Sequence changes in a 63-residue minibinder against a PadR N-terminal domain protein

The target was the transcription regulator PadR N-terminal domain-containing protein from unclassified Thermoplasmatales.

Target sequence: MRNMEPGERKLNRGIIFFIILIMAKDGPIYGSQVANKIYEKTDGTWKPSPGSIYPALKHLEHRGFIQKYDEDGKVMYSLTKKGSVFTSKITERHSERMHMFRMMGRLWTEMMSPDEMTKFIISSTKNVTSYLNENLEKIKASMETPKEYEVFLMSCEIELEKALKLVRNERKELVEI
Starting binder sequence: SREETIERGEEILEDLEEEFEDALDEIEEGEDDEGEIDRWRRVFSLEDLVLFQKSMMKQYENL

Predicted complex (target, then binder):
């Protein structure tokens, strides 16, 4: 019997690879740090075992993306030049990823009934608001300068105003005799 | 219908998972060098799509 699937196990391995590379971009890392990061990002629902983390670290090292070294008795990993170039490339592809997400979202709106689409749009609007309400302090803290945070807020405001204007114009047409 | 939409969503997810698993197997079993970065890009792009599709199905099921 193969140990590779169900698909959840493979997906988990892919996530671990991705997180290792992303974290290593910000500085040297170690195995338990990766597990703790995933635990935090999943709100305490998943903490990968050493049996999952260390094979992924060894694989990435073998492929030349990271290199290990000893620091104060702790095995550390840092990006190689190859790993740094690769990780930067996957980070810089944000617009392509957003395009793919938009296309998938359009497929879903085509599959939904009109009633379901109405509920979905309202739910999605609530999710944006909740996400902002819950995370603005973290977002602010993640920015290098107050100016970057201001630019982020202005960008959010511009897009929300576009959406609000669309809704208000449509309501005006319904109310006016 | 709701049932048809769930079935279609599951079909899309299964296709994406299969492509992702094949891509992951290729980088774990395959050659270094030629096209290695592009193969890893594909793995992570498929991973993004699988996770996105799972999220959409969950949101739909909660409507």
């Amino acid at each position: 019997m193969r140990n590779m699937e169900p698909g959840e196990r493979k997906l988990n391995r892919g996530i671990i690879f991705f997180i290792i590379l992303i974290m290593a971009k910000d500085g040297p890392i170690y195995g338990s740090q990766v597990a703790n990061k995933i635990y935090e990002k999943t709100d305490g629902t998943w903490k990968p075992s050493p049996g999952s983390i260390y094979p992924a670290l060894k694989h990435l090292e073998h492929r030349g993306f990271i290199q290990k070294y000893d620091e104060d008795g702790k095995v550390m990993y840092s990006l190689t030049k190859k790993g740094s170039v690769f990780t930067s490339k996957i980070t810089e592809r944000h617009s392509e990823r957003m395009h793919m997400f938009r296309m998938m979202g359009r497929l879903w709106t085509e599959m939904m009934s009109p009633d379901e689409m109405t509920k979905f749009i309202i739910s999605s609007t609530k999710n944006v608001t909740s996400y902002l309400n819950e995370n603005l302090e973290k977002i602010k803290a993640s920015m290098e300068t107050p100016k970057e945070y201001e630019v982020f807020l202005m960008s959010c405001e511009i897009e929300l105003e576009k959406a609000l204007k669309l809704v208000r114009n449509e309501r005006k047409e319904l109310v006016e005799i | 219908s709701r049932e048809e939409t769930i079935e279609r969503g599951e079909e899309i997810l299964e296709d994406l998972e299969e492509e992702f698993e094949d891509a992951l197997d290729e980088i774990e079993e395959g050659e270094d060098d030629e096209g290695e970065i592009d193969r890893w890009r594909r793995v992570f792009s498929l991973e993004d799509l699988v996770l996105f599709q799972k999220s959409m199905m969950k949101q739909y099921e909660n409507l």

All structures and binding outcomes reported here were computed by models; none was measured in an experiment.

Introducing Y60L into the binder was predicted to decrease its affinity for the target. Position 60 lies near the C-terminal end of the binder's second helix. Tyr60 had packed against the target's Trp108, Met112 and Glu116 and had hydrogen-bonded to Glu116, whereas Leu60 kept only Trp108. Nearby, the binder's Gln53 lost its contact with the target's Met104, and Gln59 lost Phe120 and a hydrogen bond to Ser124. Leucine has neither an aromatic ring nor a hydroxyl group, which probably explains the thinner contact. The starting binder remained the working design.

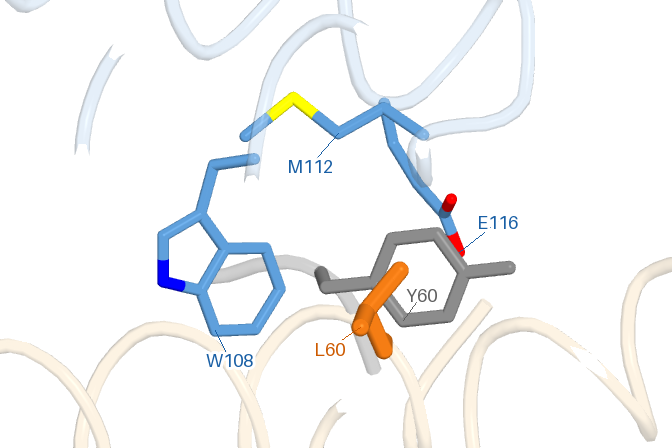
Close-up of the target bound by the Y60L mutant, with the old side chain in gray, the new one in orange and the target's Trp108, Met112 and Glu116 in blue. Throughout, dashed lines are the polar contacts of just the one model drawn; the text goes by what most predictions agree on, which may be fewer bonds.

Relative to the working design, the L24E + R41Y + Q53T mutant was predicted to reduce binding by a large margin. In the working design, Leu24 on helix 1 packed against the target's Lys10 and Phe17. On helix 2, Arg41 lay against Ile90 and Arg93, close to the like charge of Arg93, and Gln53 packed against Met104 and Trp108 with a hydrogen bond to Trp108. The model could not place the mutant reliably on the target, so its new contacts could not be read. A charged glutamate in place of a nonpolar side chain beside Phe17 may have contributed, but the three mutations were not separated. None was kept.

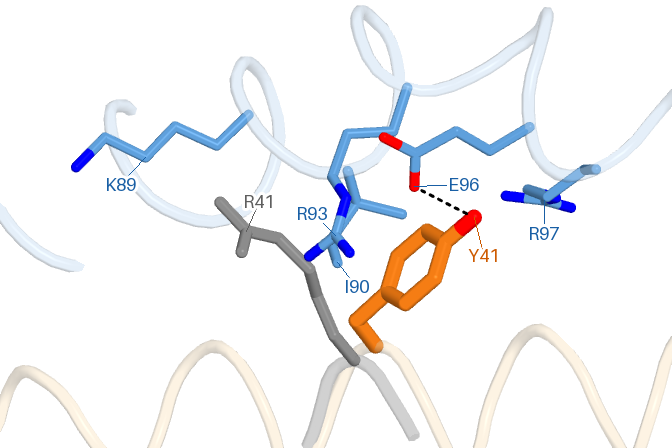
Close-up of the R41Y mutation, with the target's Lys89, Ile90, Arg93, Glu96 and Arg97.

For M56L, binding to the target was predicted to be steady. Met56, on the later part of helix 2, had packed against the target's Trp108 and Phe120. Leu56 held Trp108 but exchanged Phe120 for Met104. Elsewhere, the binder's Gln59 gained a side-chain hydrogen bond to the backbone of Phe120, while Leu51 lost its contact with Leu11. Both residues at position 56 are nonpolar and of similar size, which may be why the exchange cost little. The working design was left as it was.

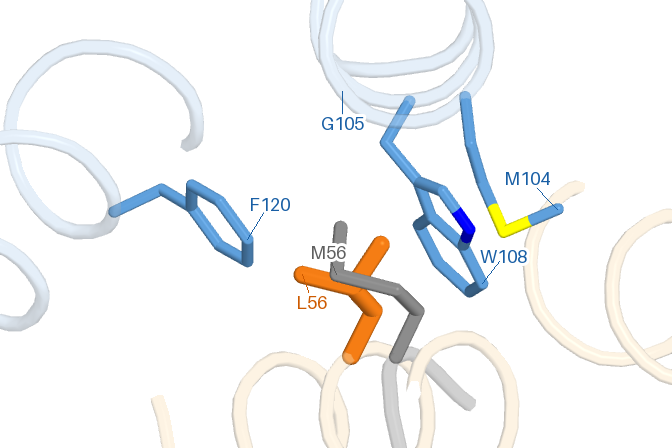
Close-up of the M56L mutation, with the target's Met104, Gly105, Trp108 and Phe120.

The outcome of I37A + L63D was a large predicted loss of binding to the target. Ile37, near the start of helix 2, had packed against the target's Phe86. Leu63, the binder's last residue, had lain in a loop against Glu116, Lys119 and Phe120. No trustworthy arrangement of the mutant complex emerged, so the fate of these contacts is unknown. Both mutations removed nonpolar surface, a plausible cause of the loss, although the pair does not show which one mattered more. Neither was carried forward.

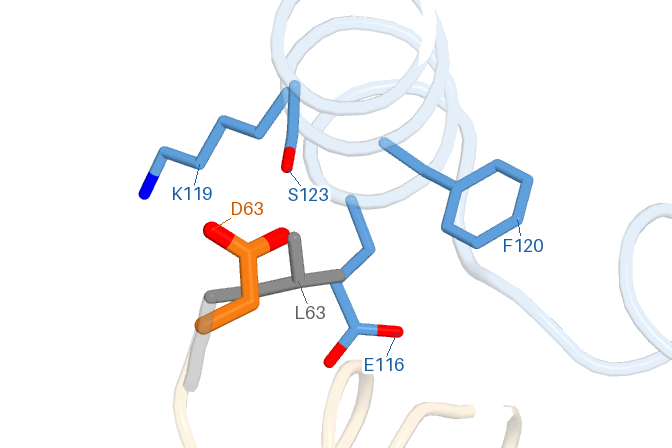
Close-up of the L63D mutation, laid onto the earlier design's pose, with the target's Glu116, Lys119, Phe120 and Ser123.

For the G30D + F44E mutant, the predicted binding affinity held steady. Gly30, in the loop between the helices, had made only slight contact with the target's Arg63, and Asp30 did no more. Phe44, on helix 2, had packed against Phe17, Phe18, Leu21 and Ile90. Glu44 kept Phe18 and turned to Arg97, with which it formed a salt bridge. The binder's Glu36 and Trp40 gained contacts with Phe86 and Ile90, while Phe20, Leu24 and Glu28 lost contacts with Lys10, Phe17 and Arg13, respectively. The new charge pair may have offset the lost nonpolar packing. The working design did not change.

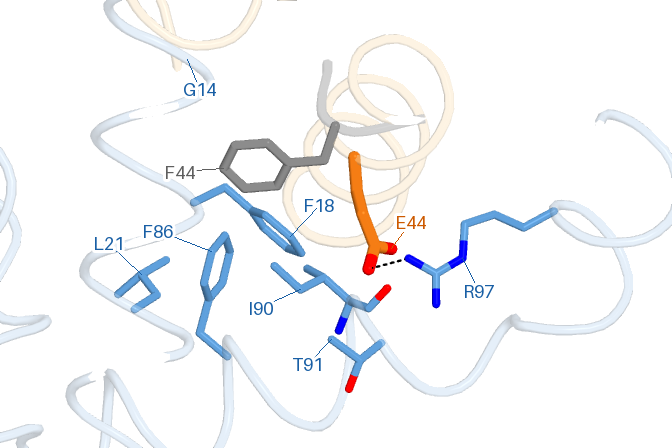
Close-up of the F44E mutation, with the target's Gly14, Phe18, Leu21, Phe86, Ile90, Thr91 and Arg97.

Introducing F20Y into the binder left its predicted affinity for the target unchanged. Phe20 sits on helix 1, where it packed against the target's Lys10 and Leu11. Tyr20 kept both contacts and added a side-chain hydrogen bond to the backbone of Lys10. The binder's Arg41 gained a salt bridge with Glu96, and Glu47 lost its contact with Gly14. Tyrosine preserves the aromatic ring, which probably accounts for the retained packing; the extra hydrogen bond brought no visible net benefit. The mutation was not adopted.

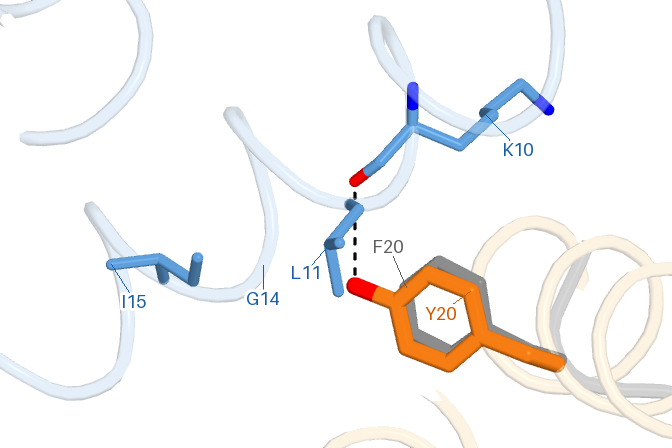
Close-up of the F20Y mutation, with the target's Lys10, Leu11, Gly14 and Ile15.

Relative to the working design, the L24F + S45D mutant was predicted to improve binding. Leu24 had packed against the target's Lys10 and Phe17, and Phe24 covered both and reached Arg13 as well. Ser45, on helix 2, had made no lasting contact. Asp45 formed a salt bridge with Arg97, hydrogen-bonded to His94 and packed against Met100. The binder's Glu47 also gained Leu11, while Thr5 lost Trp108, Glu28 lost Arg13, and Glu31 lost a backbone hydrogen bond to Arg63. An acid placed beside a basic arginine is a likely source of benefit, but the larger ring at position 24 may have helped too, and the two were not tested apart. Both mutations entered the working design.

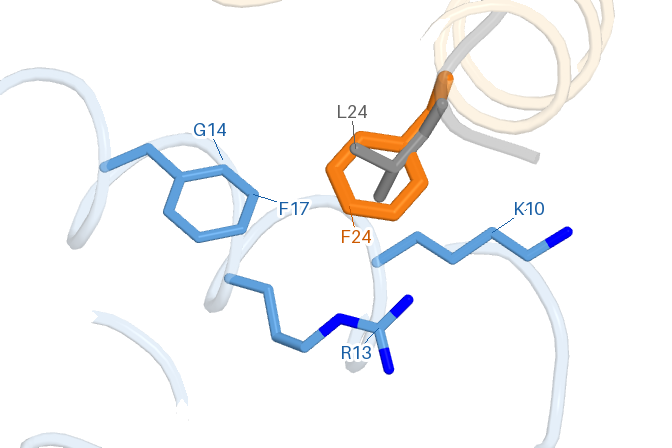
Close-up of the L24F mutation, with the target's Lys10, Arg13, Gly14 and Phe17.

For F44Y + M56Q, binding to the target was predicted to be steady. Phe44 had packed against the target's Phe17, Phe18, Leu21 and Ile90, whereas Tyr44 touched Phe18, Thr91 and Arg97. Gln56 retained both of methionine's partners, Trp108 and Phe120. Around them, the binder's Trp40 and Val43 gained Phe18, Arg41 gained a salt bridge with Glu92, and Asp48 lost Phe101. The contacts gained may have balanced those lost. Neither mutation was taken up.

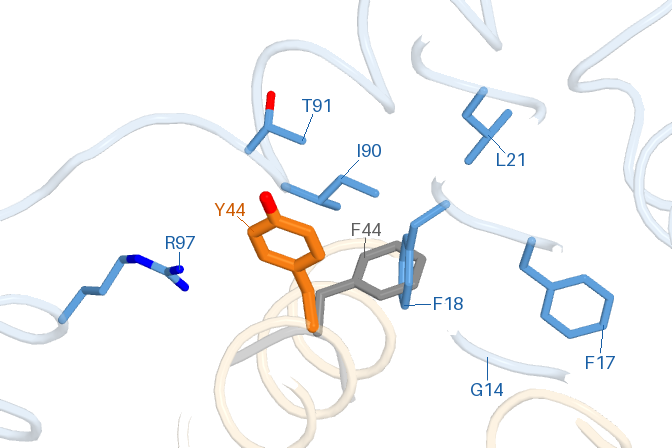
Close-up of the F44Y mutation, with the target's Gly14, Phe17, Phe18, Leu21, Ile90, Thr91 and Arg97.

The outcome of L16F + D48E was no real predicted change in binding to the target. Leu16, on helix 1, had only grazed the target's Met104, and Phe16 packed against it more fully. On helix 2, Glu48 reproduced what Asp48 had done, a salt bridge with Arg97 and packing against Phe101. The binder's Thr5 gained Trp108, and Ile12 lost Met111. Aspartate and glutamate carry the same charge, consistent with the unchanged contacts at position 48. The working design stood.

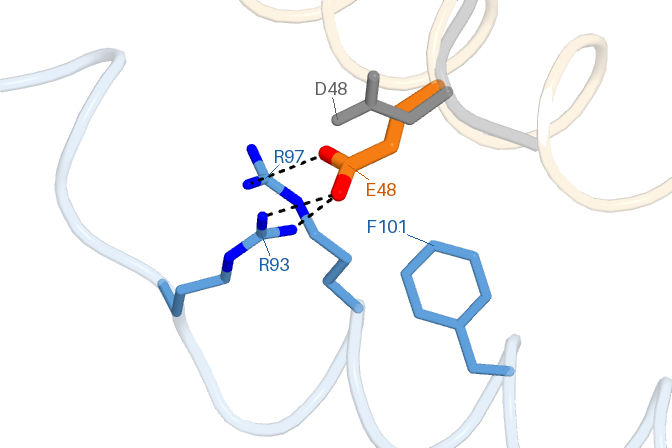
Close-up of the D48E mutation, with the target's Arg93, Arg97 and Phe101.

For the E36I + Q53R mutant, the predicted binding affinity declined by a large margin. Glu36, at the start of helix 2, had formed salt bridges with the target's Arg63 and Lys82 and packed against Phe65. Gln53 had packed against Trp108 and hydrogen-bonded to it. The mutant could not be docked with any certainty, so no replacement contacts can be described. Isoleucine cannot pair with the two basic residues, which may explain part of the loss, but the effect of Q53R was not isolated. Both mutations were dropped.

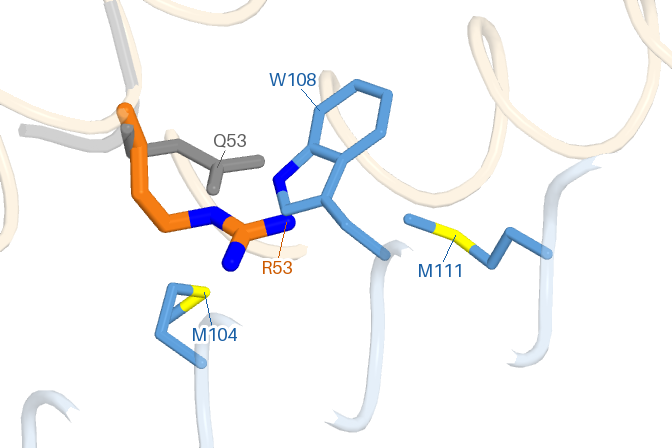
Close-up of the Q53R mutation, laid onto the earlier design's pose, with the target's Met104, Trp108 and Met111.

Introducing G9A into the binder was predicted to increase its affinity for the target. Position 9 lies on helix 1, where Gly9 had come only marginally near the target's Trp108 and Met111. Ala9 packed against Trp108, and no other contact changed. The added methyl group supplies a little nonpolar surface beside a large aromatic side chain, a probable reason for the gain. As the only mutation made, G9A can be credited with the predicted improvement, and it joined the working design.

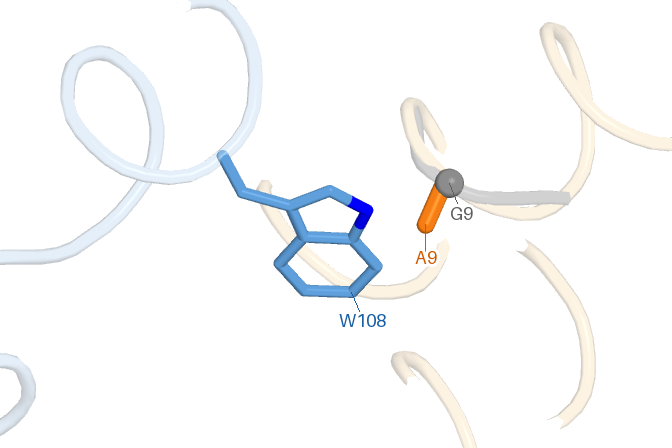
Close-up of the G9A mutation, with the target's Trp108.

What F44Y did to binding, relative to the working design, was predicted to be essentially nothing. Here Phe44 again packed against the target's Phe17, Phe18, Leu21 and Ile90, and Tyr44 kept only Phe18. Its neighbors on the binder moved closer, with Trp40 and Val43 gaining Phe18 and Arg41 gaining His94. These new contacts may have made up for what the tyrosine gave away. Phe44 stayed in place.

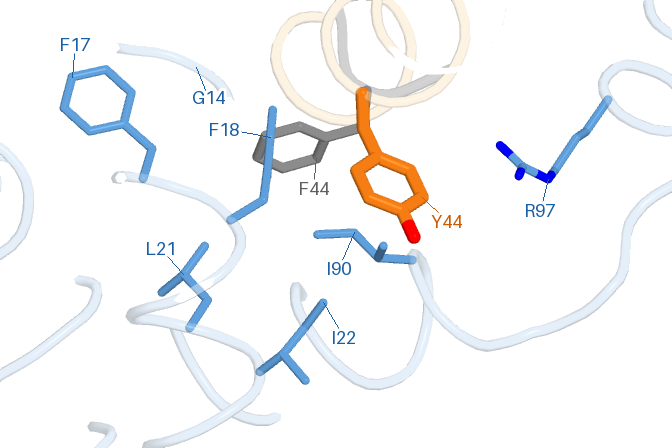
Close-up of the F44Y mutation, with the target's Gly14, Phe17, Phe18, Leu21, Ile22, Ile90 and Arg97.

For F20Y + G30D, binding to the target was predicted to be steady. Tyr20 again kept the target's Lys10 and Leu11 and added a side-chain hydrogen bond to the backbone of Lys10. Asp30 now formed a salt bridge with Arg63, which glycine could not do. The binder's Trp40 and Val43 gained Phe18, and Phe44 gained Thr91 but lost Phe17 and Leu21, while Glu47 lost Gly14. The lost packing may have cancelled the new polar contacts. The working design was unchanged.

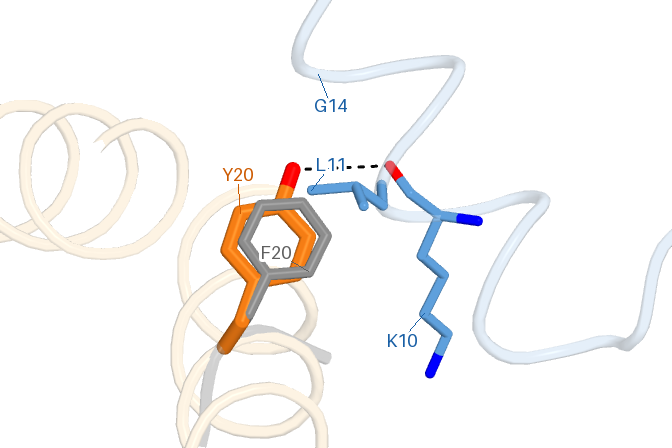
Close-up of the F20Y mutation, with the target's Lys10, Leu11 and Gly14.

The outcome of R41E + V43A + Y60F was a predicted gain in binding to the target. Arg41 had made a side-chain hydrogen bond to the backbone of the target's Lys89, whereas Glu41 formed salt bridges with Lys89 and Arg93. Val43 had no lasting contact, and Ala43 came only slightly near Phe18. Phe60 gave up tyrosine's hydrogen bond to Glu116 but kept Trp108, Met112 and Glu116 and added Phe120. Backbone hydrogen bonds appeared from the binder's Arg2 to Glu116 and from Gly30 to Arg63, and Ile37 gained Phe65. Ile12 lost Met104, and Phe44 lost Phe17 and Leu21. Replacing a basic residue with an acid beside basic residues is a likely contributor, though the three mutations cannot be ranked. All three were carried forward.

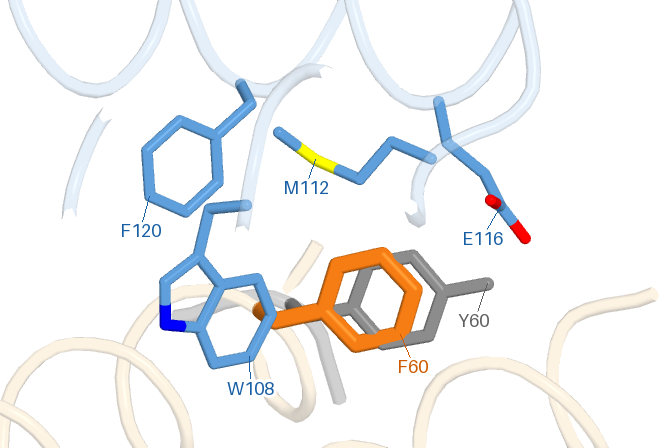
Close-up of the Y60F mutation, with the target's Trp108, Met112, Glu116 and Phe120.

For the Q53L + F60I mutant, the predicted binding affinity declined by a large margin. Gln53 had packed against the target's Met104 and Trp108 and hydrogen-bonded to Trp108, and Phe60 had covered Trp108, Met112, Glu116 and Phe120. The modelled complex was too uncertain to show what either new side chain touched. Leucine cannot make glutamine's hydrogen bond and isoleucine lacks an aromatic ring, so either loss may have mattered. The working design kept Gln53 and Phe60.

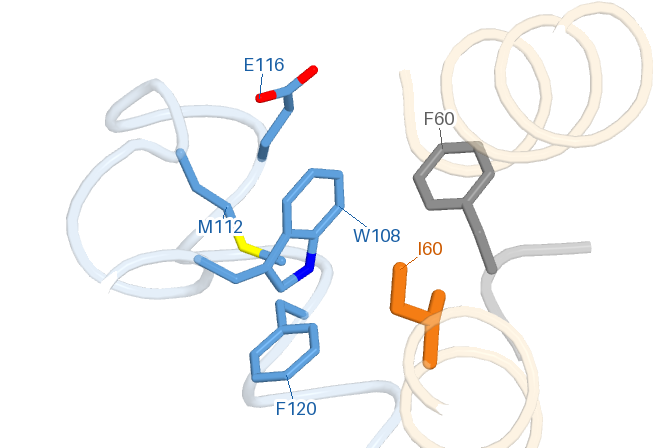
Close-up of the F60I mutation, with the target's Trp108, Met112, Glu116 and Phe120.

Introducing E47L + D48L into the binder was predicted to increase its affinity for the target. Both positions lie midway along helix 2. Glu47 had packed against the target's Leu11, Gly14, Ile15 and Phe18, with a side-chain hydrogen bond to the backbone of Ile15; Leu47 lost that bond and Gly14 but kept the other three. Leu48 gave up aspartate's salt bridge with Arg97 yet still packed against Arg97 and Phe101. The binder's Glu41 gained a salt bridge with Arg97, Phe44 lost Phe86, and Leu51 lost Leu11. Leucine suits the mostly nonpolar surroundings of position 47, a probable source of gain, but the pair was not split. Both mutations were adopted.

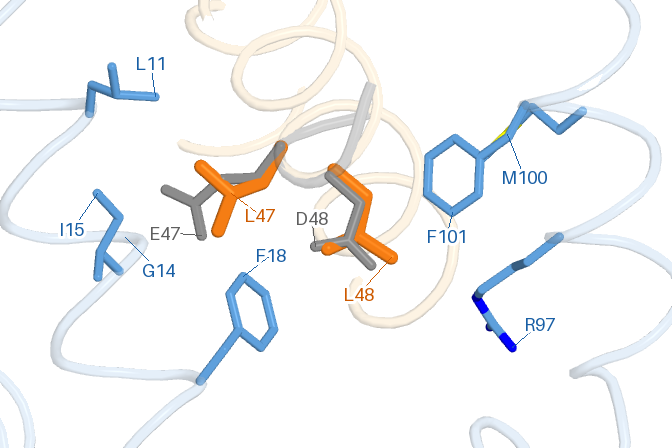
Close-up of the E47L and D48L mutations, with the target's Leu11, Gly14, Ile15, Phe18, Arg97, Met100 and Phe101.

Relative to the working design, the W40F + D45E + F60K mutant was predicted to reduce binding by a large margin. Trp40, on helix 2, had packed against the target's Phe17, Phe18, Leu21, Leu60, Phe65 and Phe86, and Phe40 lost the first two. Glu45 kept the salt bridge with Arg97 but not the contact with Met100. Lys60 formed a salt bridge with Glu116 and a side-chain hydrogen bond to the backbone of Met111, but lost Met112 and Phe120. The binder's Arg2 exchanged its backbone hydrogen bond to Glu116 for a salt bridge, Glu36 gained Phe65 and Ala43 gained Phe18, while Arg8 and Ile12 both lost Met111. The lost nonpolar packing probably outweighed the new polar contacts, though no single mutation can be blamed. None was retained.

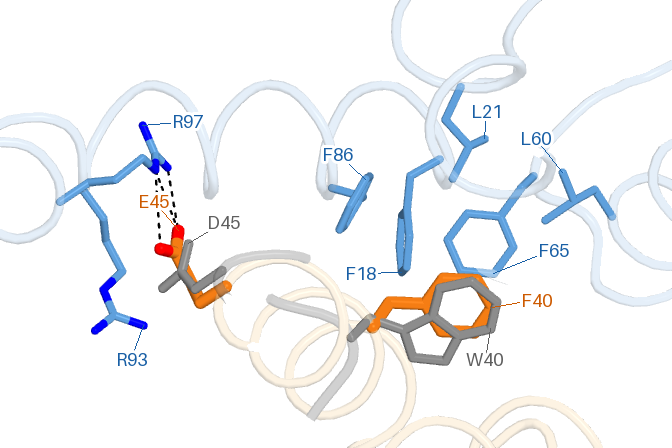
Close-up of the W40F and D45E mutations, with the target's Phe18, Leu21, Leu60, Phe65, Phe86, Arg93 and Arg97.

The best design overall was therefore the one carrying G9A, L24F, R41E, V43A, S45D, E47L, D48L and Y60F. Its predicted binding was far better than that of the starting binder, and its modelled interface was confident.

Final binder sequence: SREETIERAEEILEDLEEEFEDAFDEIEEGEDDEGEIDRWERAFDLLLLVLFQKSMMKQFENL

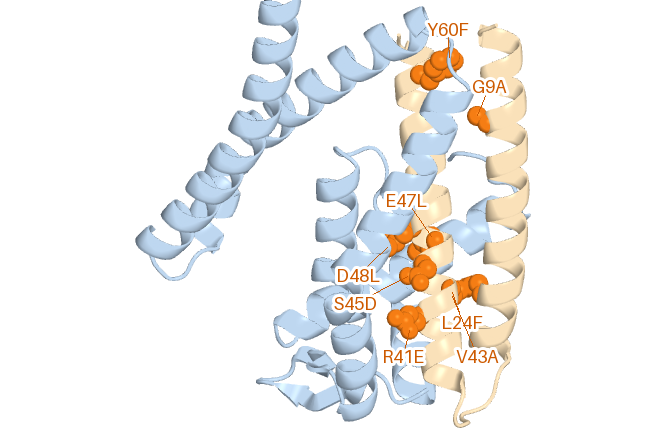
The whole final complex, with the target in pale blue, the binder in pale orange and the side chains that differ from the start shown as orange spheres.

The predictions favor a binder that sets a nonpolar helical face against the target and places acids where the target is basic. Trp40 is the broadest contact, filling a pocket lined by the target's Phe17, Phe18, Leu21, Leu60, Phe65 and Phe86, and a large aromatic residue appears to suit it. Position 60 favors an aromatic side chain against Trp108 and Met112: leucine alone weakened predicted binding, and isoleucine and lysine appeared only in mutants that lost heavily. Phenylalanine came in with a successful group, so its advantage over tyrosine is unproven. Position 9 favors alanine over glycine, the one gain traced to a single mutation.

Acids are favored at position 36, facing the target's Arg63 and Lys82, and at positions 41 and 45, facing Arg93 and Arg97, although each was tested only alongside other mutations. Leucines at positions 47 and 48 were favored as a pair, and phenylalanine at position 24 arrived together with Asp45. Gln53 is best left alone, since threonine, arginine and leucine there all belonged to mutants with large predicted losses, even if none was tested singly. Ile37 and Leu63 deserve similar caution.

Other positions were forgiving. Phenylalanine and tyrosine served equally at position 20, position 44 accepted phenylalanine, tyrosine or glutamate, and position 56 accepted methionine, leucine or glutamine. What the predictions advise against is shrinking the aromatic contacts around Trp40 and residue 60, removing the acid at position 36, or placing a basic residue close to the target's Arg93 and Arg97.